User: What chemical problem does a binder face at this site on the RelE-family toxin from Enterobacterales? The binder is a 78-residue minibinder.

Target sequence: MKKGLPEEINGWRIYAHPCFQEAYDALVEQVEALRIKDPEGYRKKAATKLLAVVHKVIEEGITSDPSSPMYRQGKTLGNTNKDWSRAKFGNARYRLFFRYHSAAKIIVLAWMNDSEALREYGSKTDSYKVFEKMLHRGRPPKEWNQLLQEAALESL

Starting binder: SDAERLIAELSRATGARVRRLFARFSSPNGTYAFVSPEDSRNRITSIYIARLDPADRVLSLWQIYSEGGDRALERLAR

Co-folded model of the target and the binder:
């Protein structure tokens, strides 16, 4: 079977870049572990609620209108990264960074910070600085075609 | 279609009418699908995550959100 199929929500095709997929998978695994340990209480745990919020942010938020001004970050990733959008969630502690192509109706989910990223960089860094450094290193790539190619190869 | 078959499998597994497959991600750790049944004419009533085998059969399914006044979830979405 193919590794996966592109998902379509509200007319948008959704791809997950490996950088996003790694953070998402870690969160899902954390929730699975919580469910196994406490099948009656895991839905009250912070990680479970966070995973649910990620789902709602994608399904009800980003795919409703990825061009919304609420997702624009301006120059917070530097002057050359204005094309990057982000959705804030989790009491503004978390960001999901994405790009989209209106003509192609494609959204690429590129990265989200998690609790491990916060611990690694401590309180002196925020998700914008982490992601800006990632972009400088080329992972995820800044250029749309390469970003999509990397996301589509992982999804295919 | 593969999508129609997966939606039918998820509807049976959840015991609810599945509106559509919202997202399906594949990774080295497995394939996951998001399922959000409706309750009040276009409102998402719950969120399930299904882990799938290579034939898209449901390996595990768990509910991570159920509507019923979960106001903490709504605040976290901001």
């Amino acid at each position: 079977m193919k590794k996966g199929l592109p998902e379509e929500i509200n007319g948008w095709r959704i791809y997950a870049h490996p950088c996003f997929q790694e953070a998402y998978d870690a969160l899902v695994e954390q929730v699975e572990a919580l469910r196994i340990k406490d099948p009656e209480g895991y839905r009250k745990k912070a990680a479970t609620k966070l995973l649910a919020v990620v789902h709602k942010v994608i399904e009800e938020g980003i795919t409703s209108d990825p061009s919304s001004p609420m997702y624009r970050q301006g120059k917070t990733l530097g002057n050359t990264n204005k094309d990057w959008s982000r959705a804030k969630f989790g009491n503004a502690r978390y960001r999901l960074f994405f790009r989209y192509h209106s003509a192609a109706k494609i959204i690429v989910l590129a990265w989200m910070n998690d609790s491990e990223a916060l611990r690694e960089y401590g309180s002196k860094t925020d998700s914008y600085k982490v992601f800006e450094k990632m972009l400088h290193r080329g992972r995820p790539p800044k250029e749309w075609n390469q970003l999509l190619q990397e996301a589509a190869l992982e999804s295919l | 279609s593969d999508a129609e078959r997966l939606i039918a499998e998820l509807s049976r597994a959840t015991g609810a009418r599945v509106r559509r497959l919202f997202a399906r991600f594949s990774s080295p750790n497995g394939t996951y699908a998001f399922v959000s049944p409706e309750d009040s004419r276009n409102r998402i009533t719950s969120i399930y995550i299904a882990r799938l085998d290579p034939a898209d059969r449901v390996l595990s399914l768990w509910q991570i959100y159920s509507e019923g006044g979960d106001r903490a979830l709504e605040r976290l979405a901001r």

Model: The site is largely helical, with nonpolar side chains lying among glutamates, lysines and arginines. A binder has to cover greasy surface while leaving nearby charges either paired or in water. All structures and binding outcomes here are computed predictions, not laboratory measurements. Each mutant is compared with the parent, the best binder so far.

User: What comes of valine in place of both Leu10 and Phe25, glutamate in place of Ser26 and isoleucine in place of Phe34?

Model: Computed binding is about the same, so the parent stays. On the binder's strands, Val25 keeps target Tyr24 and trades Ala16 for Asp25 and Val28, while Ile34 keeps target His55 and trades Tyr24 for Val28. Glu26 only grazes the target, and position 10 has no lasting contact. The smaller side chains seem merely to redistribute the packing.

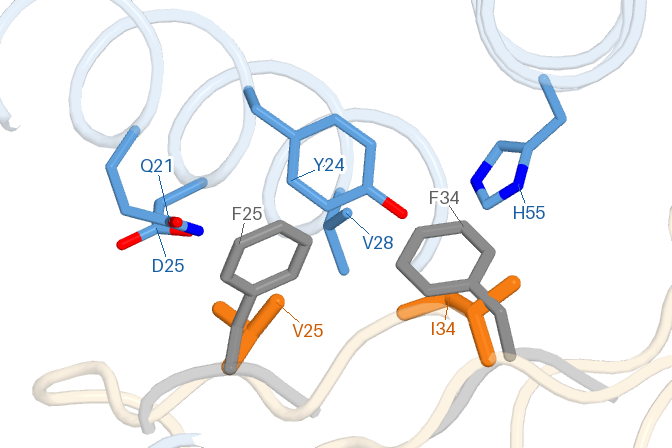
Valine in place of Phe25 and isoleucine in place of Phe34 near target Tyr24, Val28 and His55, with old side chains gray, new ones orange and target residues blue. Only one of the repeated predictions is pictured each time, with dashes for its possible hydrogen bonds; some don't hold up in repeat predictions, and the text doesn't count them.

User: And arginine in place of Ala3?

Model: The modelled interface holds about level, and the substitution is dropped. In this parent, neither side chain makes a steady contact from the binder's first helix.

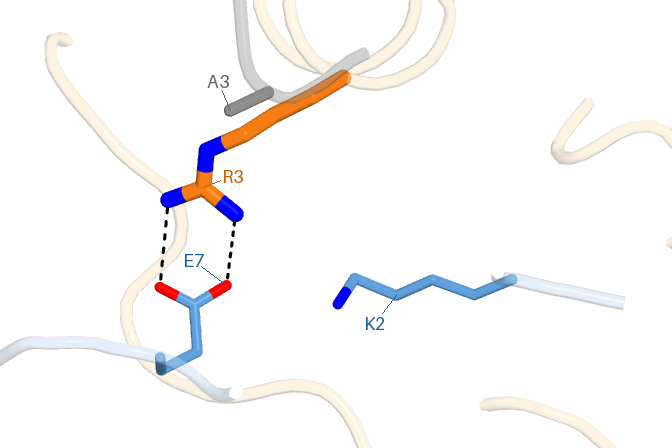
Arginine in place of Ala3, with target Lys2 and Glu7.

User: What about tyrosine in place of Asn29 with glutamate in place of Ser36?

Model: This mutant is expected to be a stronger binder and becomes the parent. Loop residue Asn29 hydrogen-bonds to target Glu29, whereas tyrosine lies against target Asp25, Val28 and Glu32 and hydrogen-bonds to the last. On the second strand, Glu36 gives up serine's hydrogen bond to target Glu59. The ring's broader coverage may explain the gain, but neither substitution is tested alone.

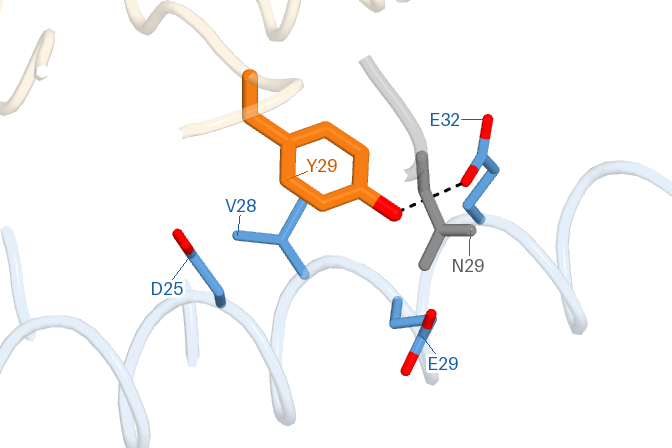
Tyrosine in place of Asn29, with target Asp25, Val28, Glu29 and Glu32.

User: How does histidine in place of Arg43 fare?

Model: Computed binding goes down sharply, and the parent stays. Either side chain in this binder loop only brushes target Glu60, so local contacts do not explain the drop. The whole binder shifts, and its Tyr29 loses target Val28.

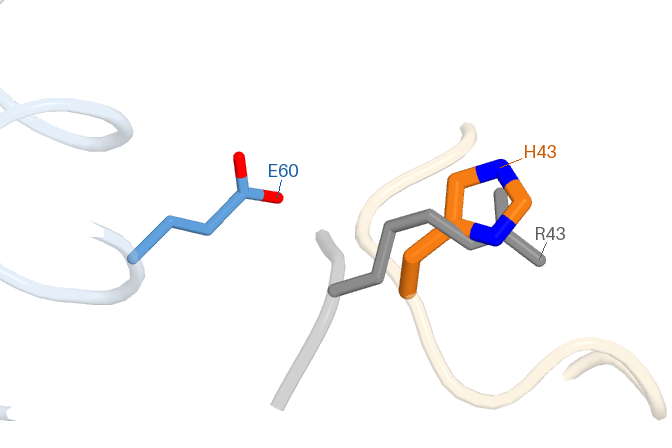
Histidine in place of binder Arg43, with target Glu60.

User: What about valine in place of each of Phe25, Phe34 and Ile64, plus glycine in place of Ala72?

Model: The modelled interface improves, making this the parent. Val34 meets target Tyr24 and His55, which the outgoing parent's Phe34 no longer holds. On the fourth strand, Val64 keeps target Leu51 and exchanges Thr48 for Ala52. Position 25 loses target Lys3, and loop position 72 remains unengaged. Binder Tyr32 also gains hydrogen bonds to target Gln21 and Asp25. Smaller side chains may let the strands settle against the helices, though the credit belongs to the set.

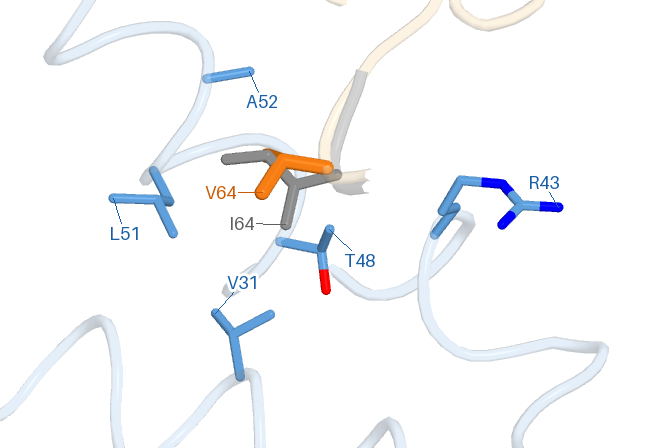
Valine in place of Ile64, with target Thr48, Leu51 and Ala52.

User: And phenylalanine in place of Arg24?

Model: It is roughly equal by the score and is not kept. The ring reaches from the first strand to target Lys3 and Gly4, where arginine has no stable partner. Added contact near the target's chain end apparently counts for little.

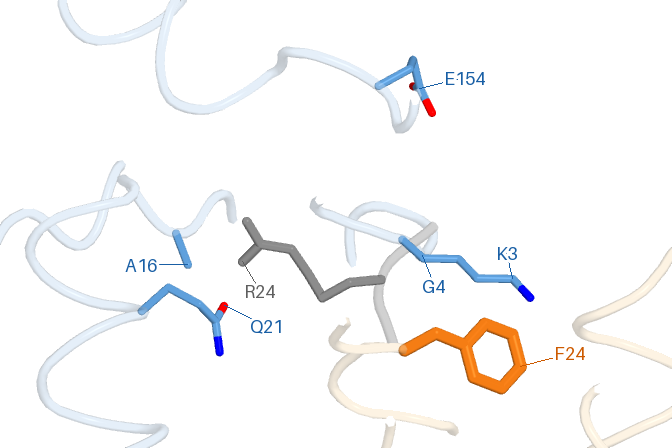
Phenylalanine in place of Arg24, with target Lys3 and Gly4.

User: What follows from asparagine in place of Ser26, proline in place of Arg51, serine in place of Asp70 and aspartate in place of Glu74?

Model: The mutant is far inferior by the score and is discarded. It has no reliable predicted placement, so its contacts cannot be read. In the parent, Arg51 forms a salt bridge with target Glu32, while the other positions touch little or nothing. Proline removes that charge and a backbone NH from the third strand, a plausible but unisolated cause.

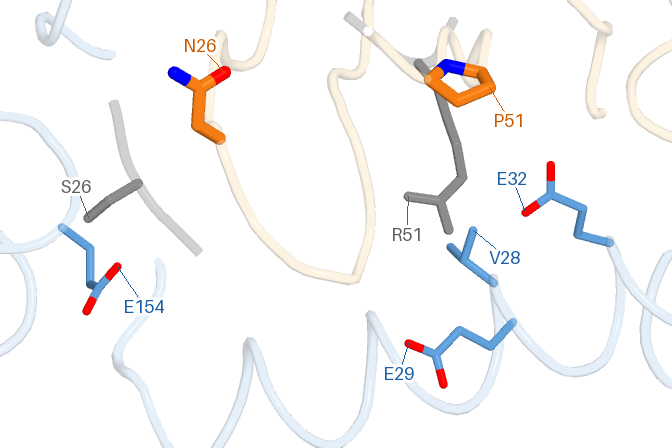
Proline in place of Arg51 and asparagine in place of Ser26, overlaid on the parent's pose with target Val28, Glu29 and Glu32.

User: What about lysine in place of Tyr29 and glutamine in place of Asp70?

Model: Computed binding hardly moves, and the parent stays. Tyr29, which now rests on target Glu29, gives way to a lysine that only skims target Glu32. Gln70, at a previously unengaged loop position, grazes target Arg43. A positive charge near acidic residues does not guarantee a salt bridge.

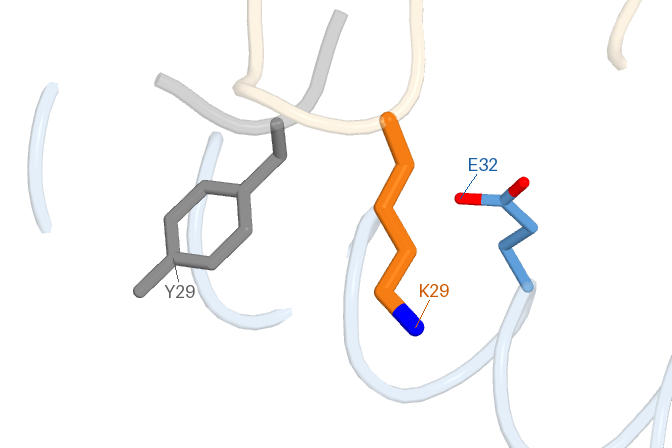
Lysine in place of Tyr29, with target Glu32.

User: What does arginine in place of Ala3 do in the current parent?

Model: Computed binding goes up, and this mutant becomes the parent. Where alanine has no partner, Arg3 forms a salt bridge with target Glu7. The same substitution is neutral in the starting binder, so the intervening changes presumably bring the charges within reach of each other.

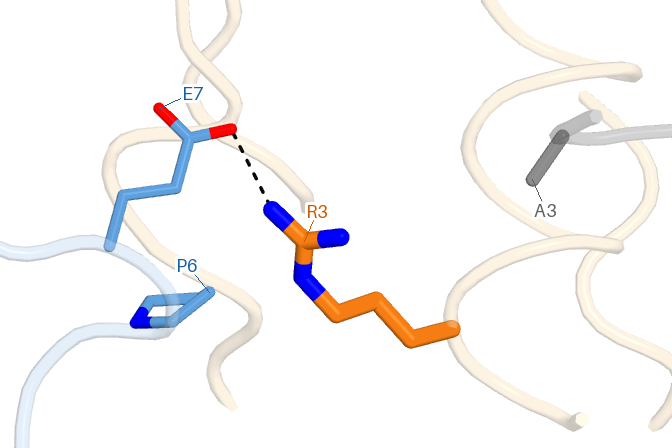
Arginine in place of Ala3, with target Pro6 and Glu7.

User: And serine in place of Ala23 with proline in place of Leu73?

Model: The modelled interface deteriorates, so neither is kept. Leu73, in the binder's second helix, nestles among target Lys49, Ala52, Val53 and Lys56. Proline loses that packing, and binder Leu76 loses its backbone hydrogen bond to target Gly90, perhaps through distortion of the helix. On the first strand, Ser23 brushes target Leu5 much as alanine does, but its share cannot be separated.

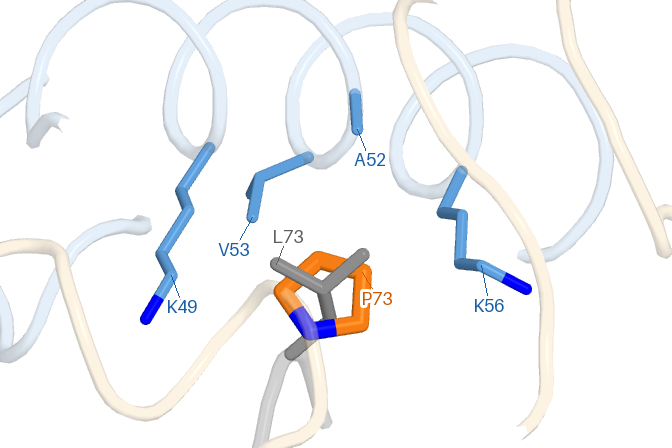
Proline in place of Leu73, with target Lys49, Ala52, Val53 and Lys56.

User: How about asparagine in place of Glu74?

Model: This is expected to be a weaker binder, and glutamate stays. A salt bridge from the second helix to target Lys56 becomes a hydrogen bond. The charge pair seems worth more than relief from the like charge of nearby target Glu60.

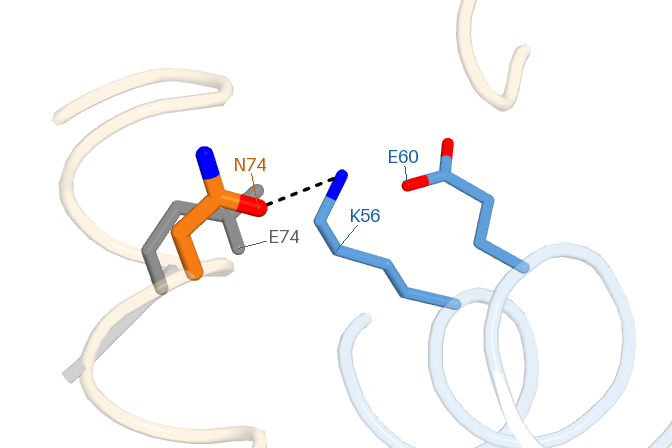
Asparagine in place of Glu74, with target Lys56 and Glu60.

User: And threonine in place of Ser27?

Model: Computed binding is essentially unchanged, so serine stays. On the first strand, serine grazes target Asp25, while threonine rests against target Glu29. Contacts gained and lost elsewhere may cancel out.

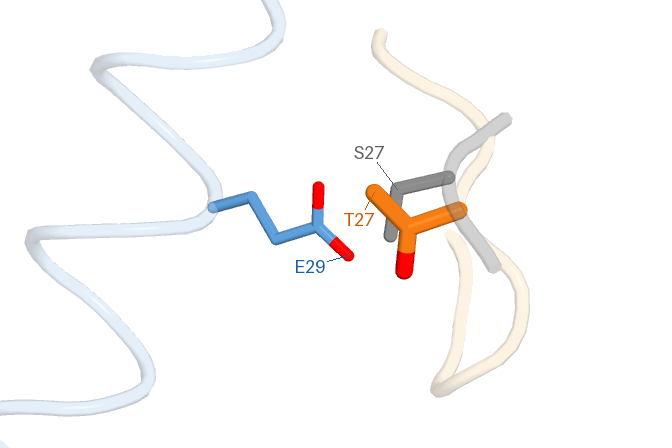
Threonine in place of Ser27, with target Glu29.

User: What about lysine in place of both Arg51 and Leu73, threonine in place of Asp70 and glutamate in place of Leu76?

Model: By the score it is about level with the parent, which stays. Lys51 loses the salt bridges to target Glu29 and Glu32, and Thr70 loses a glancing contact. Lys73 leaves leucine's patch to sit near the like charge of target Arg43, and Glu76 releases target Lys49, Val53 and Gly90. The binder shifts, bringing its Phe22 and Ala23 against target Tyr24. That may compensate, but the contacts do not really explain why so much loss is tolerated.

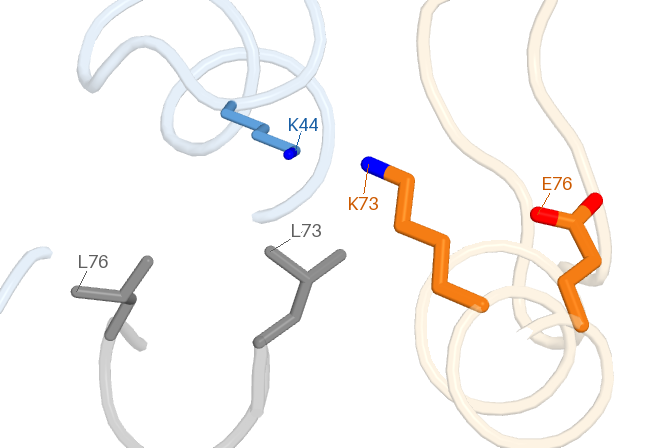
Lysine in place of Leu73 and glutamate in place of Leu76, with target Lys44.

User: What comes of serine in place of Ala23, leucine in place of Val25 and isoleucine in place of both Val34 and Val64?

Model: The modelled interface deteriorates greatly, and the parent stays. Ser23 moves onto target Tyr24, while Ile34 loses that residue and keeps target His55. Leu25 trades target Gln21 for Asp25, and Ile64 trades target Ala52 for Thr48. Every substitution adds bulk to the strands, which may together unseat them: binder Arg51 and Trp62 also lose polar links to target Glu29 and Glu32, respectively.

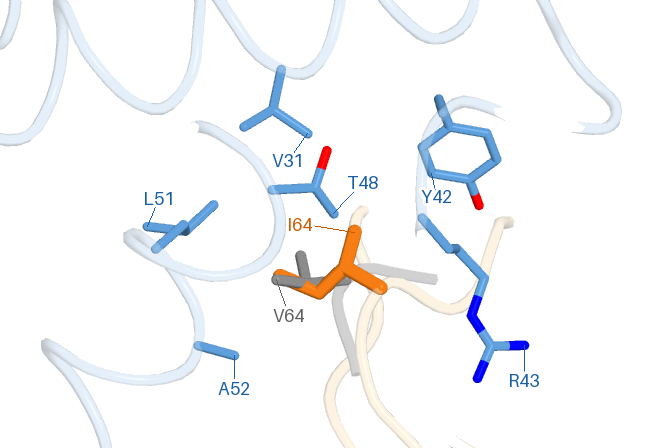
Isoleucine in place of Val64, with target Thr48, Leu51 and Ala52.

User: And glutamine in place of Tyr29, phenylalanine in place of both Ile44 and Ser60, and glutamate in place of Leu73?

Model: Computed binding goes down steeply, and the mutant is dropped. No trustworthy arrangement emerges, leaving only the parent's contacts as clues. There, Tyr29 meets target Glu29, loop residue Ile44 lies along target Lys56, Glu59 and Glu60, and Ser60 skims target Glu32. Crowding by the new rings or a charge on Leu73's nonpolar patch could contribute, but no cause is isolated.

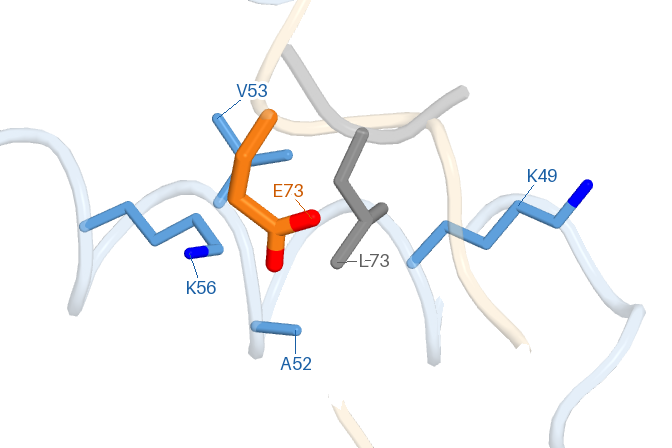
Glutamate in place of Leu73, overlaid on the parent's pose with target Lys49, Ala52, Val53 and Lys56.

User: What about leucine in place of both Phe22 and Val25, asparagine in place of Tyr29 and isoleucine in place of Val64?

Model: A much weaker binder is expected, so the parent stays. From the first strand, Phe22 spans target Leu5, Ile9, His55, Ile58 and Glu59, of which leucine keeps only His55. Leu25 loosens its hold on target Gln21, Asn29 loses target Glu29, and Ile64 again trades target Ala52 for Thr48. Losing the broad ring at 22 plausibly matters, though the other substitutions may too.

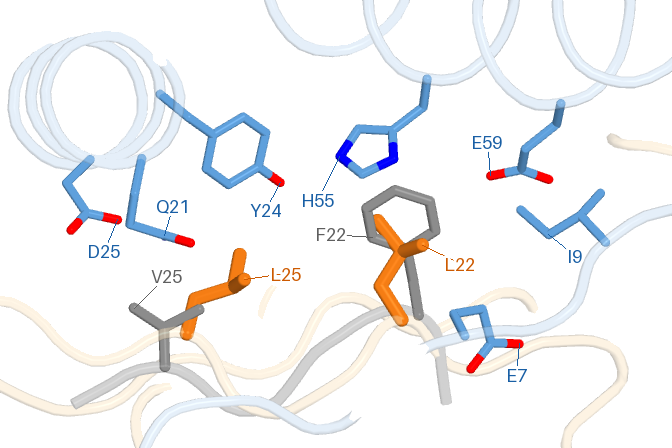
Leucine in place of both Phe22 and Val25, with target Ile9, Gln21, His55 and Glu59.

User: And serine in place of Ala23 by itself?

Model: It is inferior by the score, and alanine stays. Alanine lightly touches target Leu5 and Pro6, whereas serine meets target Tyr24 and hydrogen-bonds to target Gln21 and Asp25. Meanwhile, binder Trp62 loses its hydrogen bond to target Glu32. The new bonds may not repay that loss and the cost of taking a hydroxyl out of water. Serine could therefore account for some of the decline in both earlier mutants carrying it, including the one with Pro73.

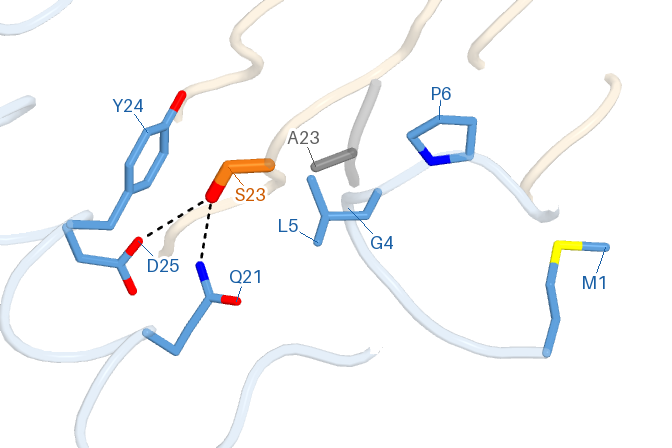
Serine in place of Ala23, with target Leu5, Pro6, Gln21, Tyr24 and Asp25.

User: Which design is best overall, and what does this target want from a binder?

Model: The best carries Arg3, Val25, Tyr29, Val34, Glu36, Val64 and Gly72. It is expected to be a far stronger binder than the start, and its interface is predicted with confidence.

Final binder: SDRERLIAELSRATGARVRRLFARVSSPYGTYAVVEPEDSRNRITSIYIARLDPADRVLSLWQVYSEGGDRGLERLAR

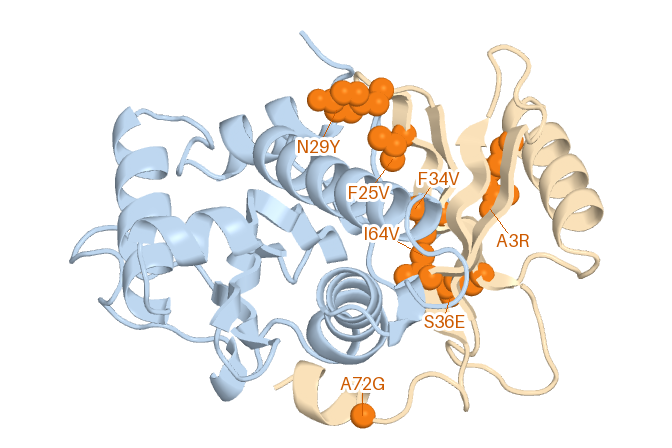
The final complex, with the target pale blue, the binder pale orange and side chains that differ from the start as orange spheres.

The predictions favor a nonpolar binder face that combines large rings with compact side chains. Phe22 covers the patch around target Ile9 and Ile58, and Trp62, never varied, covers target Val28, Val31 and Tyr42. Valines at binder positions 25, 34 and 64 and tyrosine at 29 are favored, although only in combinations. Binder Leu73 and Leu76 pack around target Val53, but one shifted pose manages without their contacts and without Arg51's salt bridges.

Around that face, the predictions favor paired charges, with single substitutions supporting binder Arg3 against target Glu7 and binder Glu74 against target Lys56. In the binder they disfavor serine at 23, histidine at 43 and asparagine at 74, and, less certainly, proline in a strand or helix and extra bulk where the valines sit.